Scientist: The target is the cell division topological specificity factor from Rhizobium etli: MNIFRLFNKQRTAPAARERLQVLLAHERSSAGSDLVSLLREEILAVIAKHVELDHDKVQVTIDRNEFVSTLEIDVEIPLNAAVQAA

The starting design is a 92-residue minibinder: PKPKSVRLTMKIQVVEGKDKDGDKRFDVVAIVRKGDLTFIYTFIIVKGKVTMRGKDFTIDFELAFKDLDGDDAMLIVVYISILQALKDAANN

Predicted structure:
């Protein structure tokens, strides 16, 4: 039965909204800050709750045109099961 | 033996426009792949209001910052999309 899935998928945790407001305040207060670096650090922080991840495993690229921006993110996440296979 | 890993990629397109009142509006598509799973999210961001849509859900919330720019929109979308994609992947 998937009715519980529907309710859960409609909810972003209140802590996530509050964290986002902190990140936005930081980005705005740091005039000229490097958005790529901020994104890399936050992606690392989110994933680091589960695995140790090196800084060079997260790549962020931004391509900006006048009214359209594209963003590409590539992350290599090591699996705990692979460590246990030895 | 070579350690195993999972590749996570995100491709995000942010289109800046204006709503009927002249406020900046961002329309966003985010495509997140984790291993063999693909998740597609869309966002509308205007006047600090964020509407995110996935396959079978909609999330609405409002931020204290009402005059967001393109860098703000990118930060919002990346943060929410990666959290949601990890949650969605864990539920498959």
């Amino acid at each position: 039965m998937n009715i519980f899935r529907l309710f859960n998928k409609q909810r972003t945790a209140p802590a996530a909204r509050e964290r986002l407001q902190v990140l936005l305040a930081h980005e705005r207060s740091s005039a000229g800050s490097d958005l790529v670096s901020l994104l890399r650090e936050e992606i690392l922080a989110v994933i680091a709750k589960h695995v140790e991840l090196d800084h060079d495993k997260v790549q962020v690229t931004i391509d900006r045109n006048e009214f359209v921006s594209t963003l590409e993110i590539d992350v290599e996440i090591p699996l705990n099961a692979a460590v246990q296979a030895a | 033996p070579k350690p195993k890993s999972v590749r996570l990629t995100m491709k995000i397109q942010v289109v800046e426009g204006k709503d009927k009142d002249g406020d900046k509006r961002f329309d966003v598509v985010a495509i997140v792949r984790k291993g063999d799973l693909t998740f597609i999210y869309t966002f509308i961001i205007v006047k600090g209001k964020v509407t995110m849509r996935g396959k079978d859900f909609t999330i609405d919330f409002e931020l204290a910052f009402k005059d967001l720019d393109g860098d703000d929109a990118m930060l919002i979308v990346v943060y929410i999309s990666i959290l949601q994609a990890l949650k969605d992947a864990a539920n498959n």

How does it sit?

Colleague: Its first strand pairs with the target's backbone from Phe67 to Leu79. Its helix lies against hydrophobic faces of the target's helices, and the loop before it passes target Gln21 and Arg28. Structures and outcomes alike are computed predictions, with no experimental confirmation.

Scientist: What do T58R and D88Q do?

Colleague: That variant is inferior by the score. Binder residue 58, in the fifth strand, only grazes target Gln10 as threonine or arginine, and helix residue 88 has no steady partner either way. These contacts don't explain the decline.

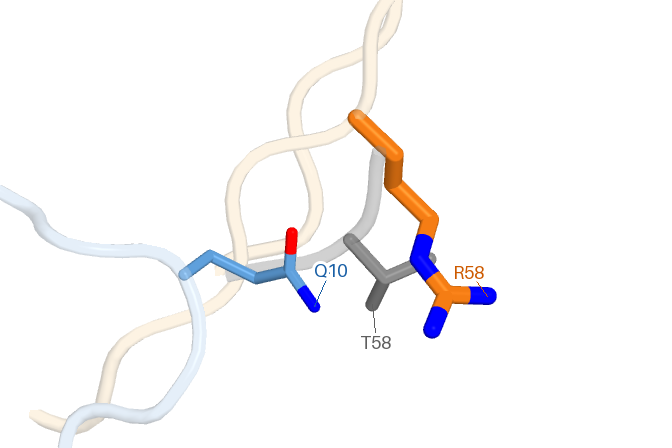
T58R beside target Gln10, with the old side chain gray, the new one orange and the target blue. Here and below, any dashes link polar atoms that lie close in one sampled model; the description keeps to bonds found in a majority of the models.

Scientist: And K4S, Q13D and I82L?

Colleague: The score hardly moves. In the binder, loop residue 4 keeps its backbone bond to target Leu79, and strand residue 13 trades packing for a hydrogen bond to target Thr70. Helix residue 82 stays hydrophobic, keeping target Ile43 and exchanging Ile47 for Val46.

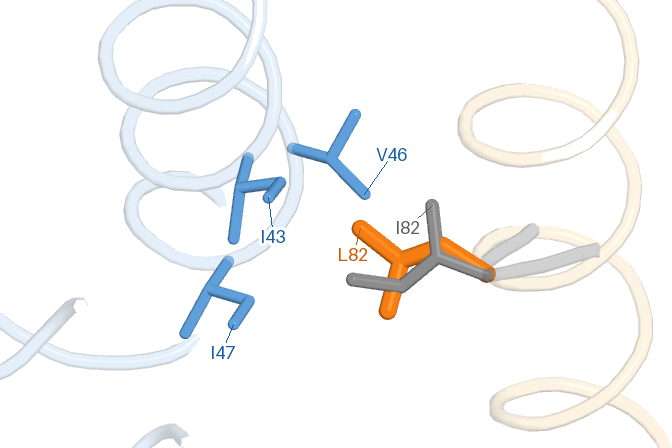
I82L with target Ile43, Val46 and Ile47.

Scientist: What about S5I, I59S, D71L and Y79R?

Colleague: The modelled interaction gets weaker, and the pose shifts. In the binder's helix, Tyr79 lay against target Ala16, Leu20 and Leu23. Arginine leaves that hydrophobic patch, pairing with target Glu42 but approaching positive Lys49. Binder residue 71 also loses its salt bridge to target Arg64, so the cause may be shared.

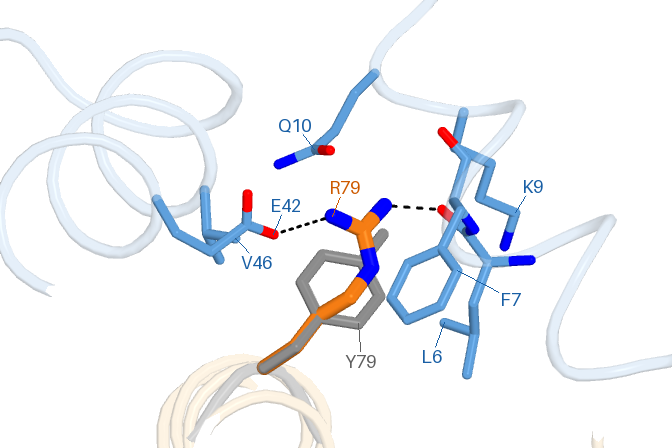
Y79R, with the old binder overlaid on the new pose, near target Phe7, Gln10, Glu42 and Val46.

Scientist: How do L68F, D71N and Y79I fare?

Colleague: By the score, they are inferior. Binder Ile79 retains only target Leu20 from tyrosine's broad footprint, and binder Asn71 replaces the salt bridge with hydrogen bonds to target Glu27 and Arg64. The binder's loop residue 68 stays peripheral. No single substitution can be blamed.

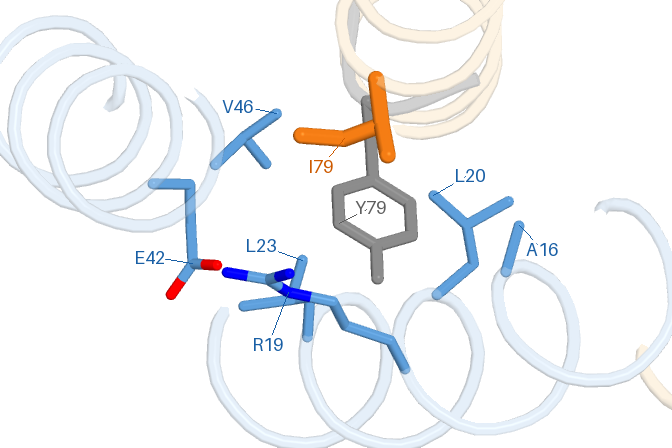
Y79I among target Ala16, Arg19, Leu20, Leu23, Glu42 and Val46.

Scientist: L8V with K11Y?

Colleague: The result is about level. In the binder's first strand, the shorter Val8 keeps its backbone bond but loses side-chain contact with target Val75 and Ile77. Binder Tyr11 reaches target Thr70 as well as Glu72, perhaps compensating.

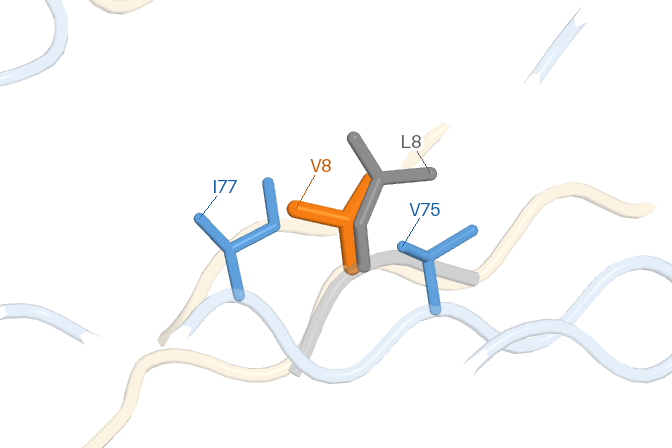
L8V opposite target Val75 and Ile77.

Scientist: What happens with F65E and V78A?

Colleague: The modelled interaction gets stronger, and this becomes the working design. The binder's loop residue 65 gives up target Gln21, Leu24 and Ala25 but forms a salt bridge with Arg28. Its helix residue 78 keeps target Leu39 while releasing Ile43 and Ile73. Charge pairing or relieved crowding could be responsible.

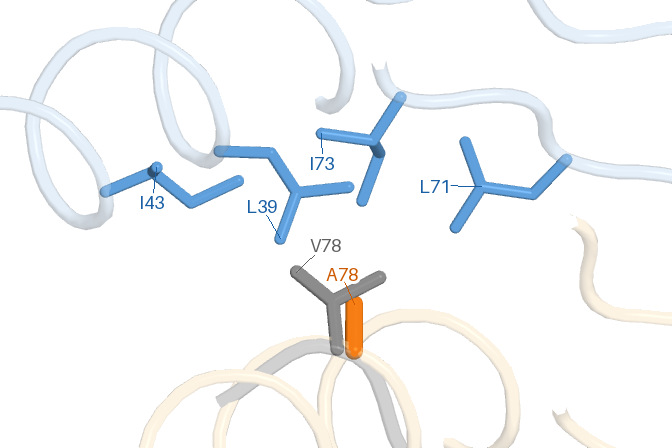
V78A facing target Leu39, Ile43, Leu71 and Ile73.

Scientist: And V14I, Y79I and L83E?

Colleague: They roughly tie with the working design. Binder residue 14 keeps its strand pairing with target Ser69. In the binder's helix, Ile79 holds only target Leu20 and Glu42, and Glu83 merely brushes target Val46, where leucine rested. So losing the tyrosine's contacts doesn't always carry a net cost.

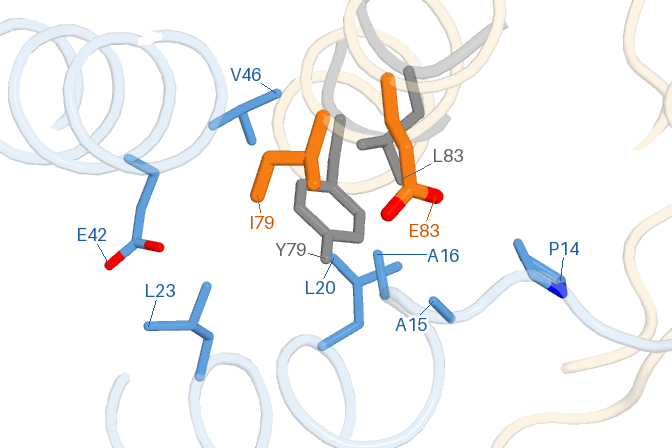
Y79I and L83E near target Ala16, Leu20, Glu42 and Val46.

Scientist: What about S5V, R7L and D71W?

Colleague: This variant is far inferior by the score. The binder's first strand loses a hydrogen bond to target Glu76 and a salt bridge to Asp74. Binder Trp71 spreads over target Leu35, Val36 and Ile62 but cannot balance Arg64's charge. Removing these polar pairings together plausibly outweighs the added packing.

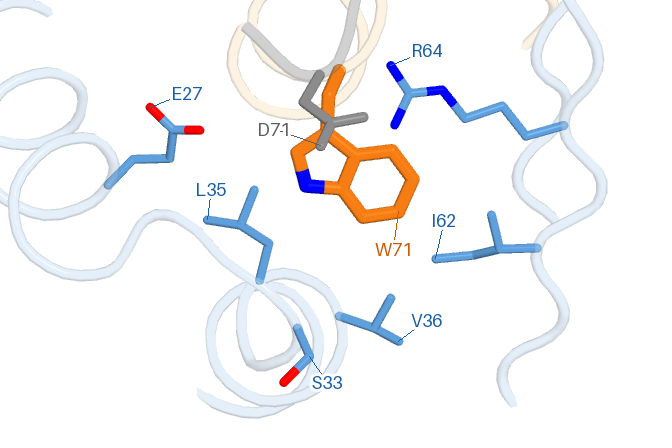
D71W among target Leu35, Val36, Ile62 and Arg64.

Scientist: V6R, E16F, L63S and L86M?

Colleague: Together they weaken the modelled interaction. The binder's strand residue 6 and helix residue 86 both leave target Phe4, and its loop residue 63 leaves target Gln21. New contacts from binder Phe16 to target Phe67 and its neighbours apparently don't make up for that.

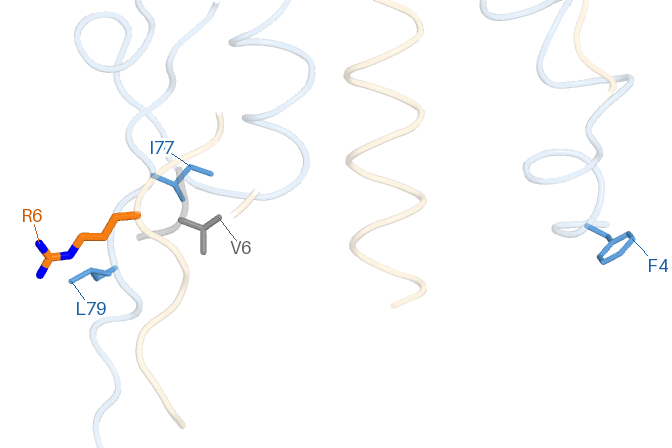
V6R with target Phe4, Ile77 and Leu79.

Scientist: How about K4S, I12F and G70E?

Colleague: The variant is slightly superior by the score, and all three carry forward. Binder residues 4 and 12 keep their contacts with target Leu79 and Leu71, respectively. At the start of the binder's helix, where glycine had no partner, Glu70 adds a salt bridge to target Arg64 and a hydrogen bond to Ser69. That is the likeliest contributor, though it isn't isolated.

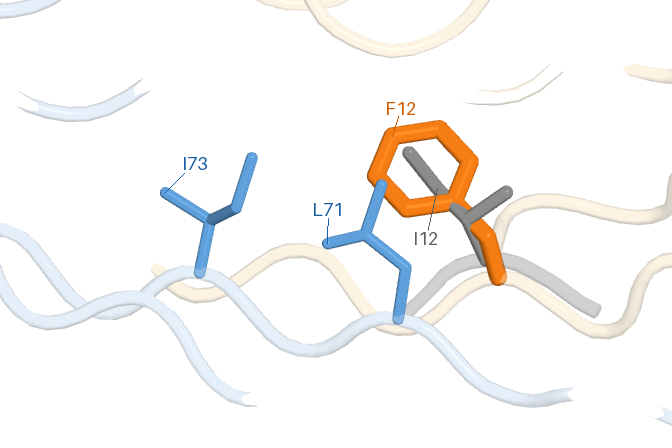
I12F beside target Leu71 and Ile73.

Scientist: What do K34L, A64E, L75I and I80L give?

Colleague: A slightly stronger modelled interaction, so they join the working design. In the binder's helix, residue 75 exchanges target Leu39 for Glu27 and Leu35, while residue 80 stays on target Leu20. Binder Glu64 adds packing against target Gln21. On the binder's second strand, leucine may suit the ring of target Phe4 better than lysine did.

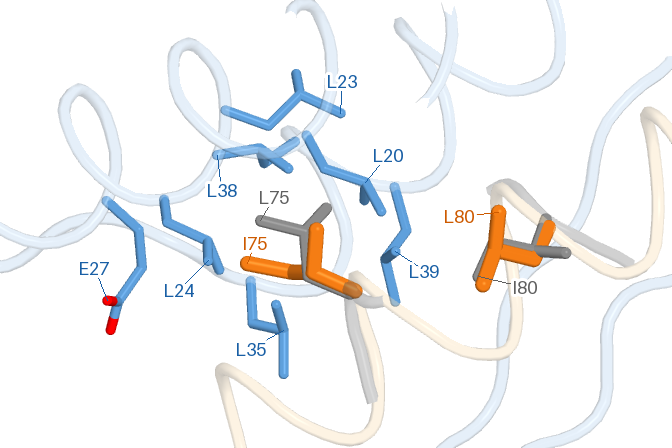
L75I and I80L with target Leu20, Leu23, Leu24, Glu27, Leu35 and Leu38.

Scientist: And V6I, R7L, D72W and I82F?

Colleague: The score rates that variant inferior. Binder residues 6 and 82 keep most of their neighbours, but Leu7 and Trp72 forfeit salt bridges to target Asp74 and Arg28, respectively. Again, trading paired charges for hydrophobic groups looks costly.

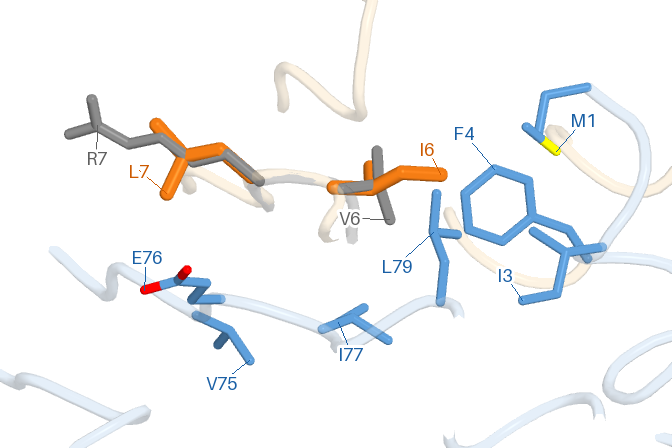
V6I and R7L near target Phe4, Val75, Ile77 and Leu79.

Scientist: F12I, A30S, F61I and K87E?

Colleague: The modelled interaction is essentially unchanged. Binder Ile12 meets target Leu71 just as phenylalanine did, suggesting the ring is dispensable, and binder residue 30 stays off the interface. Binder Ile61 loses target Leu20, while binder Glu87 gains a hydrogen bond to target Thr12.

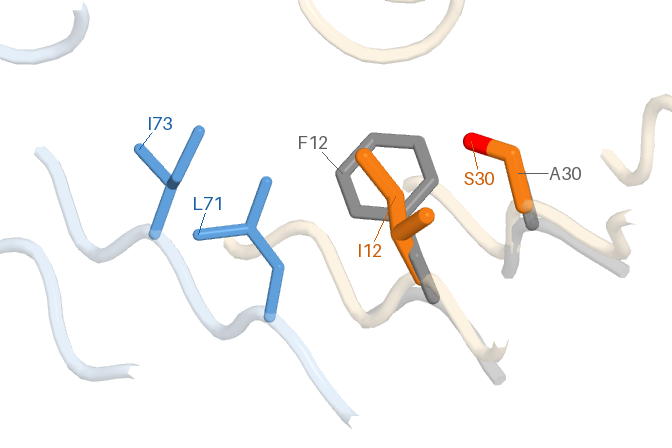
F12I and A30S, shown with target Leu71 and Ile73.

Scientist: What about S4I with L83Y?

Colleague: Here the modelled interaction gets weaker. Binder Ile4 adds contacts with target Asn80 and Gln84. Binder Tyr83 leaves target Val46 to hydrogen-bond with the backbone of Arg11 and Thr12, and neighbouring binder Ile82 loses target Ile43 and Val46. The larger ring may disturb how the helices meet.

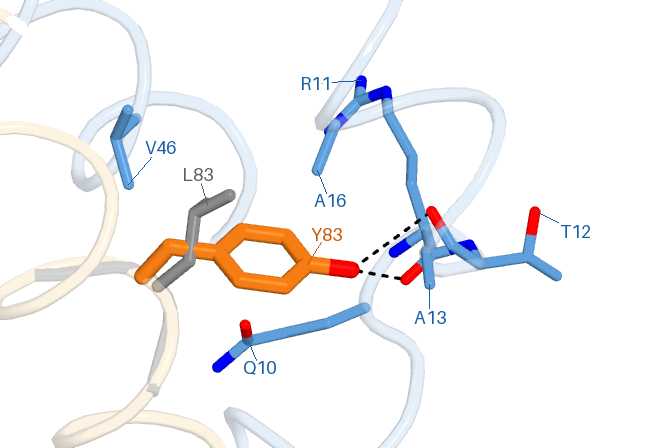
L83Y near target Arg11, Thr12, Ala16 and Val46.

Scientist: How do E62W, M74L, A78W and Q84L fare?

Colleague: They come out inferior by the score. Binder residue 62 keeps its backbone bond to target Arg17, binder residue 84 has no steady partner, and binder Leu74 loses target Ile62. Where alanine scarcely reached, binder Trp78 presses against target Leu39, Glu42, Ile43, Val46 and Ile73. That extra contact may amount to crowding.

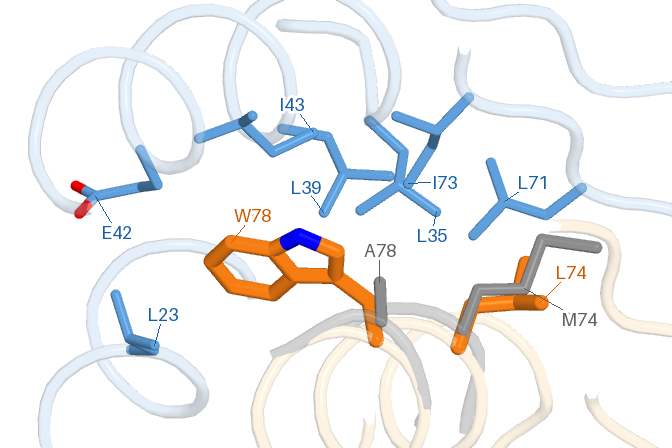
A78W and M74L among target Leu35, Leu39, Glu42, Ile43, Leu71 and Ile73.

Scientist: And I31T, D71N and I82L?

Colleague: The score is about the same, so the working design stands. The binder's strand residue 31 is off the interface, and its Leu82 keeps target Ile43 and Val46 but loses Ile47. Binder Asn71 hydrogen-bonds to target Glu27 and Arg64, and relief from repulsion by Glu27 may offset the lost salt bridge.

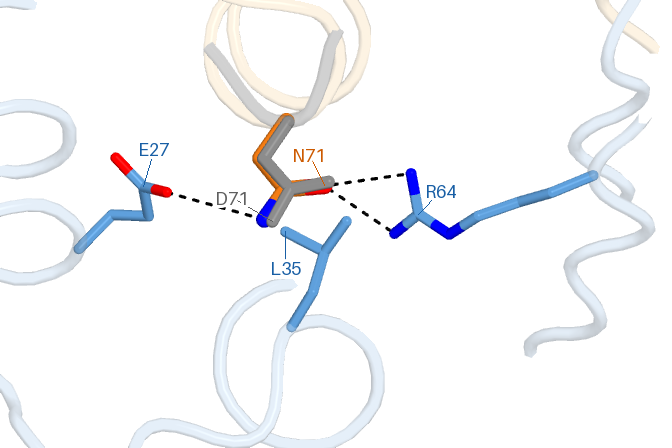
D71N with target Glu27, Leu35 and Arg64.

Scientist: Which design is best overall?

Colleague: The one carrying K4S, I12F, K34L, A64E, F65E, G70E, L75I, V78A and I80L. It is far superior to the start by the score, and its interface is predicted with confidence. Its sequence is: PKPSSVRLTMKFQVVEGKDKDGDKRFDVVAIVRLGDLTFIYTFIIVKGKVTMRGKDFTIDFELEEKDLDEDDAMIIVAYLSILQALKDAANN

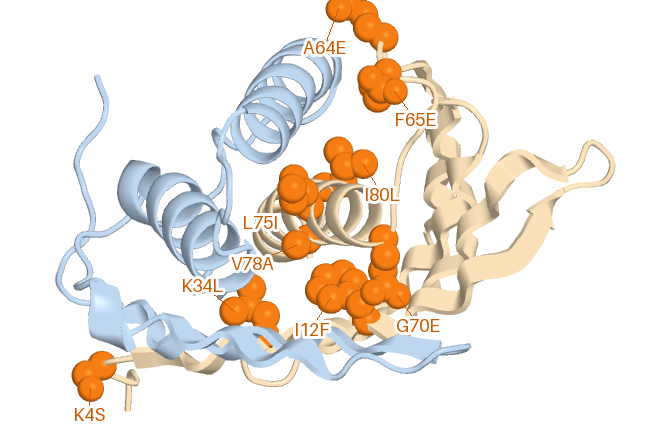
The final complex, with the target pale blue, the binder pale orange and side chains that differ from the start as orange spheres.

Scientist: So what does this target want from a binder?

Colleague: The predictions favor a strand that pairs with the target from Ser69 to Leu79, with hydrophobic side chains at binder positions 6, 8, 10 and 12. Beside it, they favor a helix with a hydrophobic face at binder positions 74, 75, 76, 79, 80, 82 and 83, and probably a small residue at 78. Around that core, the best design matches charges: binder Arg7 with target Asp74, binder Glu70 and Asp71 with target Arg64, and binder Glu65 and Asp72 near target Arg28. Asparagine also appears acceptable at binder position 71.

On the binder, the predictions disfavor hydrophobic replacements at 7, 71 and 72, arginine at 6 or 79, and large rings at 78 or 83. Because the substitutions came in groups, each of these preferences is an inference.